# Side-chain swaps in a minibinder against an Anaerolineae SRPBCC family protein

The binder, a 70-residue helical miniprotein, covered a largely hydrophobic helix and neighbouring strand and loop residues on an SRPBCC family protein from Anaerolineae. All structures and binding changes were computed, and none was measured in the laboratory.

Target sequence: MPVTHESIDIACTPEAAFAFTADPKTQVEINPSVREIRDLNGEQPKVGDQWTVVLDFMGREIISTYTLVESHAPSRLVYTHTSNSADIRIVWSFEPAIVGTRVRYYSNGQPKGFFTTLALNLVKGNFDNNVHKSLSAMKAQLES

Starting binder: DLEEIFERFQQMYERPDDPEEDIELFMYVMAVLIRYKGDGGDDEDRRAYYDIAWILFKAALRLDEAEEDD

Predicted structure:
């Protein structure tokens, strides 16, 4: 099963990092894997809300349904997203650090089956790199 | 041969369901993609790697869906 762990220290408050991450519109700006967000009711989702995210997968569009599962400001956000290829759980955590906030991203996937698992493991490095780029862009924005 | 992969991929959706052919295509594409792992080179090589990876993924989905029906 594909698992991603990434972290970065940002010179900002945990509240600022949380609010930035909780805003779906910032994902379109900083996350190379996110092309578009659709069907979002209002500007801020509530726990249990669902919306559509158009993902970039190796230059192709994947349509997925995101659900906000958990939101505990300012420390934790949990999403799931479902597509025809995999179910993914994403956990964001925001911990105080000496120079600000340690932002952690954890995800794991439940591919639809054996062959999909093999395919995703071969391309996992691309997904990990996109997460790293997103964290770096987030740091740049929050520290400016 | 990238042209062969693309042709067989197009035929996958035009022909009747054939699990043996789908498995053969998946294995062939996987072997090709493994040789490209660590993918350097120009934009054409990167795009070809992405197209091959996408084909692998689509074949995998078809195989997993067929397996659920068995």
């Amino acid at each position: 099963m594909p698992v991603t762990h990434e972290s970065i220290d940002i010179a900002c408050t945990p509240e600022a990092a949380f609010a930035f991450t909780a805003d779906p519109k910032t994902q379109v700006e900083i996350n190379p894997s996110v092309r578009e967000i659709r069907d979002l009711n209002g500007e801020q989702p509530k726990v249990g809300d669902q919306w559509t995210v158009v993902l970039d997968f190796m230059g192709r569009e994947i349509i997925s349904t995101y659900t906000l599962v958990e939101s505990h400001a300012p420390s934790r956000l949990v999403y799931t997203h479902t597509s025809n290829s995999a179910d993914i759980r994403i956990v964001w955590s925001f911990e105080p650090a000496i120079v600000g906030t340690r932002v952690r991203y954890y995800s794991n996937g439940q591919p639809k089956g054996f062959f999909t698992t093999l395919a995703l493991n071969l391309v996992k490095g691309n997904f990990d790199n996109n997460v790293h780029k997103s964290l770096s862009a987030m740091k740049a924005q929050l520290e400016s | 041969d990238l042209e062969e992969i693309f042709e067989r991929f197009q035929q996958m959706y035009e022909r009747p369901d054939d699990p043996e052919e789908d498995i053969e295509l998946f294995m062939y594409v996987m072997a090709v993609l493994i040789r490209y792992k660590g993918d350097g080179g120009d934009d054409e090589d990167r795009r070809a790697y992405y197209d091959i990876a996408w084909i692998l993924f689509k074949a995998a989905l078809r195989l997993d869906e067929a397996e659920e029906d068995d």

Along the target helix, binder F26, A60 and L63 surrounded target F115, binder L56 met target A119, and binder D64 hydrogen-bonded to target residues 113–116. Nearby, binder Y49, Y50 and A53 lay against target M58. Each mutant was made from the template, the best design at that point, and compared with it.

## 1. L56M

The L56M mutant's predicted engagement with the target faded sharply, and the swap was dropped. Leucine had rested on target A119, whereas the mutant could not be placed reliably. The longer, more flexible methionine may have fitted poorly against this small residue.

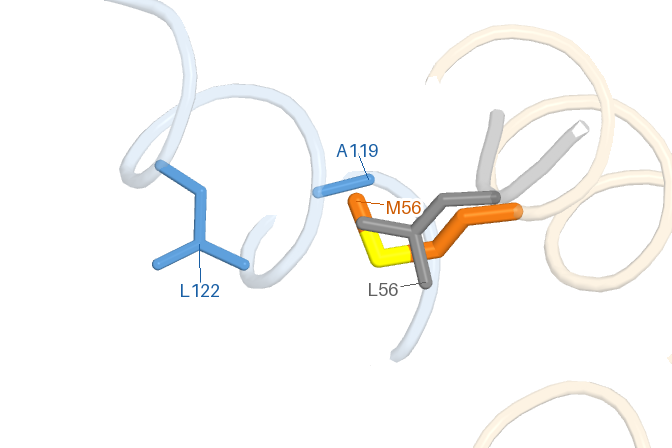
L56M overlaid on the template's pose, with the old side chain gray, the new one orange and target A119 and L122 blue. These views use one predicted model apiece and draw its polar contacts as dashes; the discussion ignores those that don't recur across predictions.

## 2. A53F, L56F, A60L, L63F

Introduced into the template, A53F, L56F, A60L and L63F severely impaired modelled binding and were discarded. Binder A53 had touched target M58, binder L56 target A119, and the other two target F115. No dependable complex emerged. Every swap added bulk to one face of the binder's third helix, so crowding was a plausible cause.

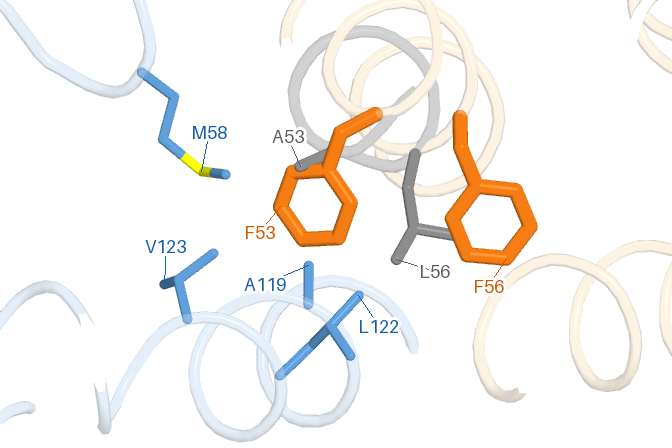
A53F and L56F with target M58, A119, L122 and V123.

## 3. F26V, W54Y, F57T, D64W

When F26V, W54Y, F57T and D64W were put into the binder, predicted affinity fell steeply, and the template stood. Three aromatic contact residues shrank, while tryptophan removed the carboxylate that had bonded to the backbone at the start of the target helix. Any of these losses might explain why the binding mode became uncertain.

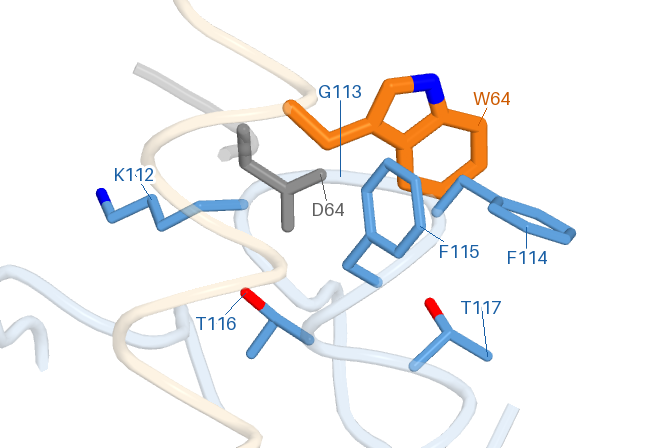
D64W overlaid on the template's pose beside target G113, F114, F115 and T116.

## 4. I23E, M27Y, W54N, L61E

The I23E, M27Y, W54N and L61E swaps seemed to help predicted binding, and this mutant became the template. Binder positions 23 and 27, previously without steady contacts, now both touched target F115. Binder E61 traded leucine's packing against target N84 and S85 for a salt bridge with target R60.

Binder N54 only grazed that arginine, where tryptophan had covered target F57 and R60. Binder F57 also reached the arginine, and binder A53 left target M58. The added charge pair and packing probably outweighed the losses, although no swap was isolated.

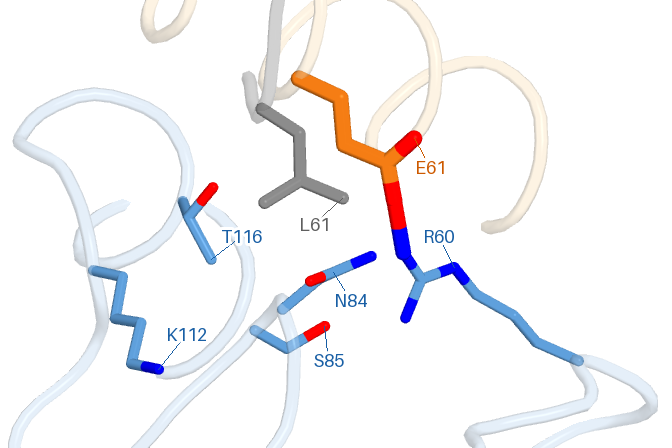
L61E with target R60, N84 and S85.

## 5. L56K, L63V, D64I

Modelled engagement weakened greatly with L56K, L63V and D64I, and none was kept. No reliable arrangement was found. Lysine brought charge to the nonpolar contact with target A119, and isoleucine could not reproduce aspartate's hydrogen bonds; either may have been costly. Valine shortened a side chain touching target F115.

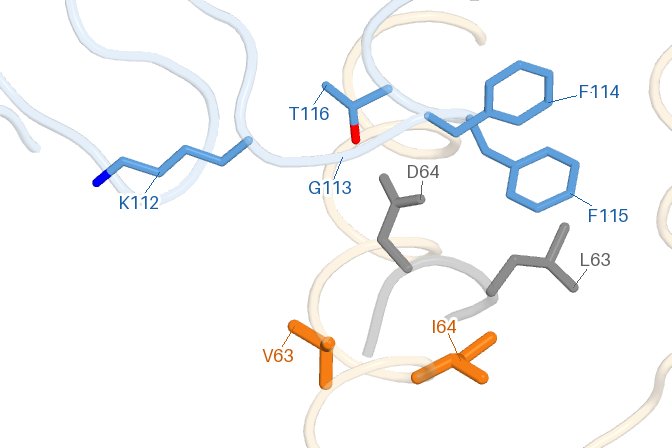
D64I and L63V overlaid on the template's pose near target G113, F115 and T116.

## 6. Y27H, M30H, Y49F, L63I

Swapped into the template, Y27H, M30H, Y49F and L63I strongly impaired predicted binding and were rejected. Binder Y27 and L63 had flanked target F115, binder M30 had brushed target L122, and binder Y49 had met target M58. Two polar histidines may have suited the hydrophobic helix poorly, but the mutant's placement was too uncertain to tell.

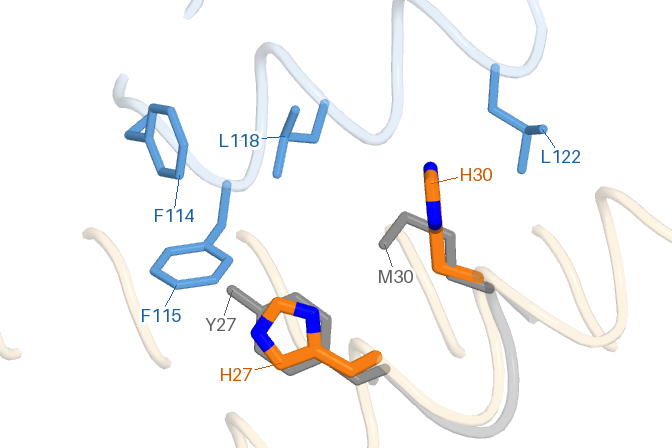
Y27H and M30H with target F114, F115, L118 and L122.

## 7. F26N, N54G, L63F

With F26N, N54G and L63F in the binder, computed affinity dropped steeply, leaving the template unchanged. The mutant had no well-defined position on the target. Asparagine removed a ring that had lain against target F115 and L118. Glycine may also have destabilized the binder's third helix, and phenylalanine may have crowded target F115.

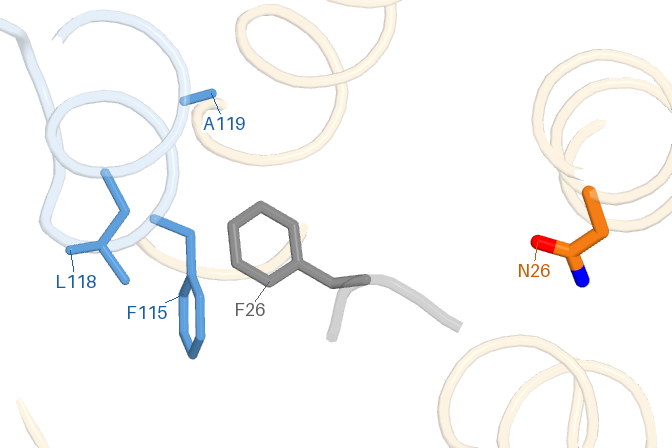
F26N overlaid on the template's pose beside target F115, L118 and A119.

## 8. Y50N

The Y50N swap seemed to do little to predicted binding and was not adopted here. Asparagine preserved tyrosine's contact with target M58 and added a hydrogen bond to its backbone, while binder N54 settled against target R60. These gains may simply have offset the loss of the ring.

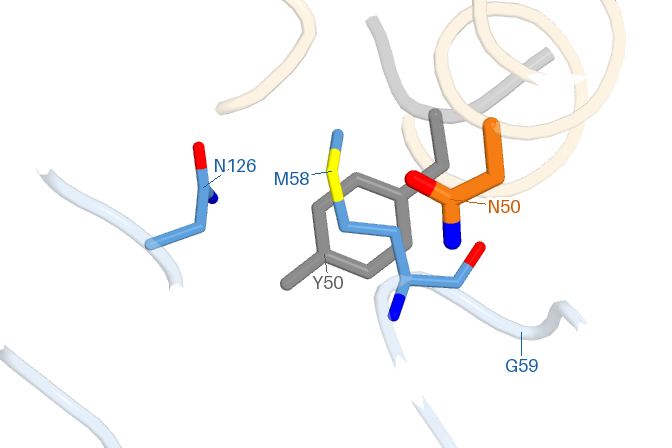
Y50N with target M58, G59 and N126.

## 9. E23D, Y27F, F57I, L63V

The mutant carrying E23D, Y27F, F57I and L63V was predicted to engage far more weakly and was set aside. Three swaps altered residues around target F115. The other removed the binder's F57 ring, which had spanned target R60, A119, L120 and V123. Shorter side chains may have left gaps, though no trustworthy complex was available to show this.

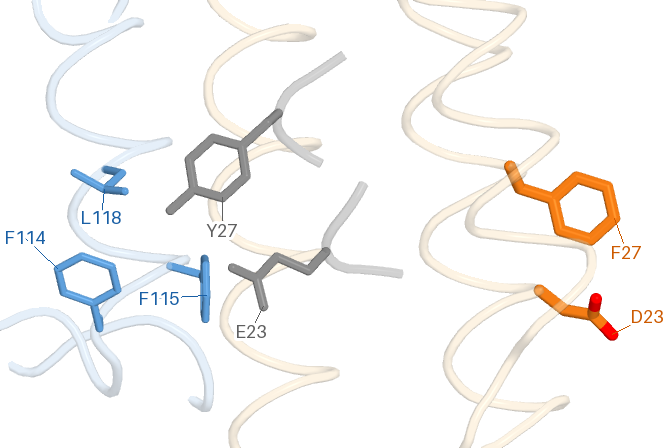
Y27F and E23D overlaid on the template's pose near target F114, F115 and L118.

## 10. Y27E, Y49M, E61D

Placed in the template, Y27E, Y49M and E61D greatly reduced modelled binding and were not retained. The two tyrosines had contacted target F115 and M58, respectively, and the mutant could not be positioned with confidence. Lost aromatic packing may have contributed, as may aspartate's shorter reach toward target R60.

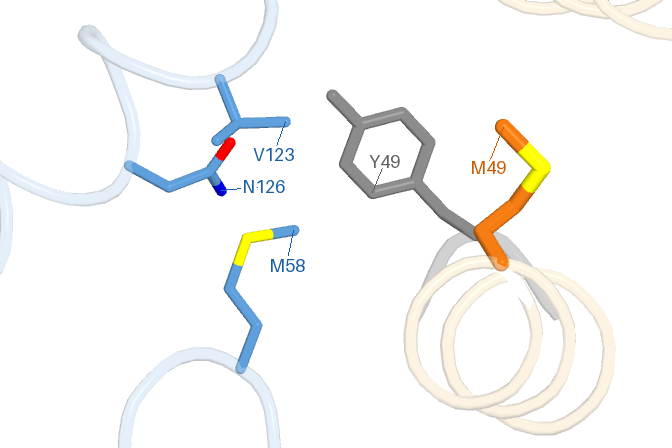
Y49M overlaid on the template's pose beside target M58, V123 and N126.

## 11. L63V

When L63V alone was put into the binder, predicted affinity held, and the template kept leucine. Valine still reached target F115, although binder Y49 lost its contact with target M58. This tolerance suggested that the declines in mutants 5 and 9 depended on their other swaps.

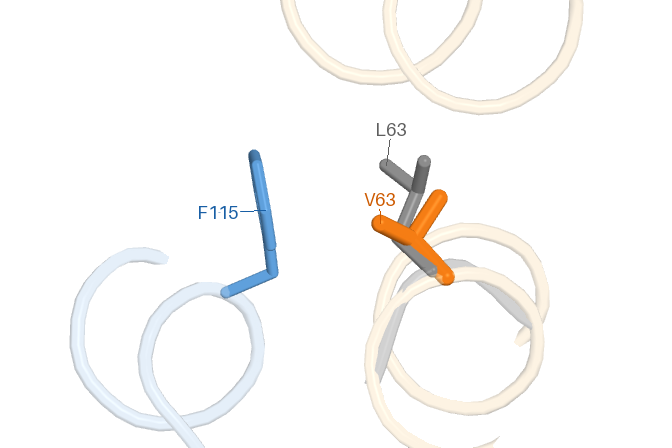
L63V with target F115.

## 12. A59L

The A59L swap appeared to help modelled binding and was carried forward. Neither alanine nor leucine touched the target consistently, so the contacts did not explain the gain. Leucine may have improved packing within the binder itself.

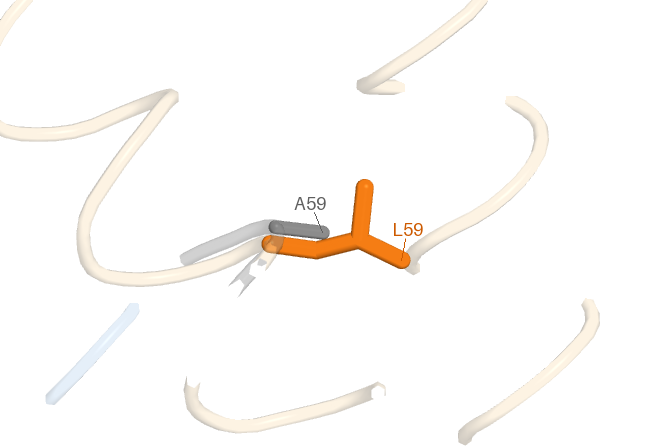
A59L, with no target residue near enough to be drawn.

## 13. M30K

The M30K mutant's predicted engagement remained about steady, and methionine was retained. It had rested against target L118, whereas lysine only skimmed target L118 and L122. The position may have been peripheral enough for the charge to stay in solvent.

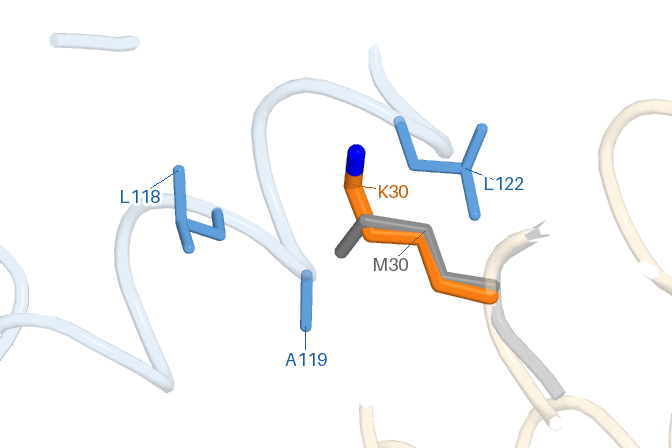
M30K with target L118, A119 and L122.

## 14. K37R, Y50N, K58D

Swapped into the template, K37R, Y50N and K58D boosted predicted binding, and all three were kept. Binder D58 formed a salt bridge with target R60, where lysine had made no steady contact. Binder R37 preserved a hydrogen bond to the target L122 backbone, and binder N50 stayed on target M58. Binder A53 regained that methionine, while binder F57 lost target L120.

Charge reversal beside the target arginine was the likeliest explanation, given that Y50N had been neutral earlier, but K58D was never tested alone.

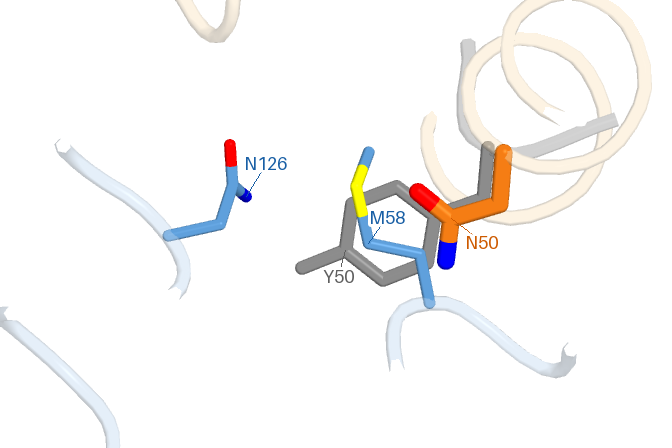
Y50N with target M58 and N126.

## 15. L56I

When L56I was put into the binder, expected affinity fell sharply, so leucine stayed. Leucine had sat against target A119, but its isomer only grazed target A119 and L122. Binder Y27 also lost target L118, although binder F57 regained target L120. Together with L56M, this implied that the site required leucine's shape as well as its hydrophobicity.

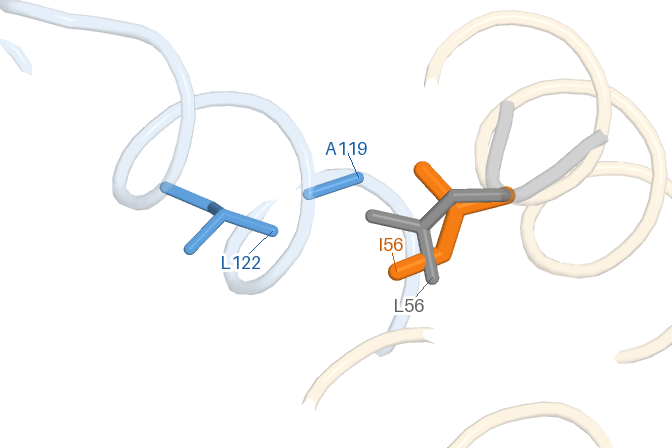
L56I with target A119 and L122.

## 16. E23F, F26L, D58W, L63I

The E23F, F26L, D58W and L63I swaps seemed to hurt predicted binding badly and were discarded. Three reshaped the cluster around target F115, and tryptophan removed a salt bridge partner of target R60. Either disruption could explain the absence of a credible bound structure.

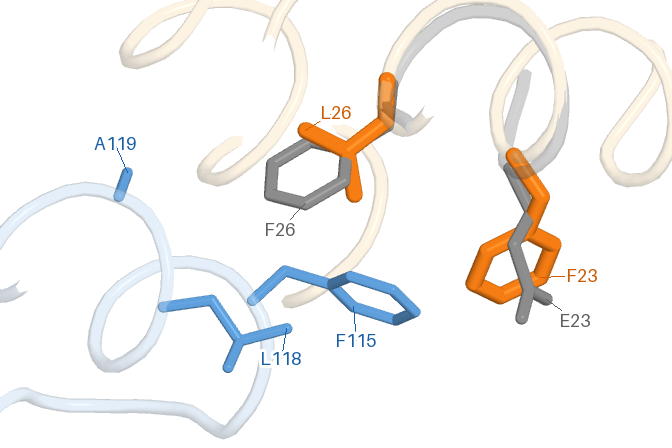
F26L and E23F overlaid on the template's pose near target F115, L118 and A119.

## Final design and target preferences

Mutant 14 was the best design overall, with a confidently modelled interface and far better predicted binding than the start. It carried I23E, M27Y, K37R, Y50N, W54N, K58D, A59L and L61E.

Final binder: DLEEIFERFQQMYERPDDPEEDEELFYYVMAVLIRYRGDGGDDEDRRAYNDIANILFDLAERLDEAEEDD

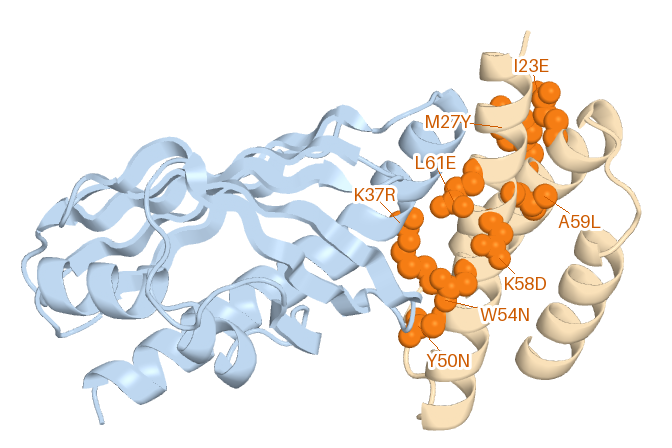
The final complex, with the target pale blue, the binder pale orange and side chains differing from the start as orange spheres.

The predictions favored a closely fitted, mostly nonpolar surface against the target helix. The clearest requirement was leucine at binder position 56, opposite target A119. The best designs also had aromatic binder residues F26 and Y27 around target F115, binder F57 spanning the target's helix and strand, and binder D64 bonding to the start of that helix. These four were replaced only in combinations, so their individual importance remained an inference.

Beyond this core, the predictions favored acidic side chains at binder positions 58 and 61, facing target R60, and leucine at the noncontacting binder position 59. The binder tolerated K30, N50 and V63 individually. The changes to avoid were methionine or isoleucine at binder position 56, and combinations that added bulk to the contact face, stripped its central aromatic rings or removed the binder's D64 carboxylate.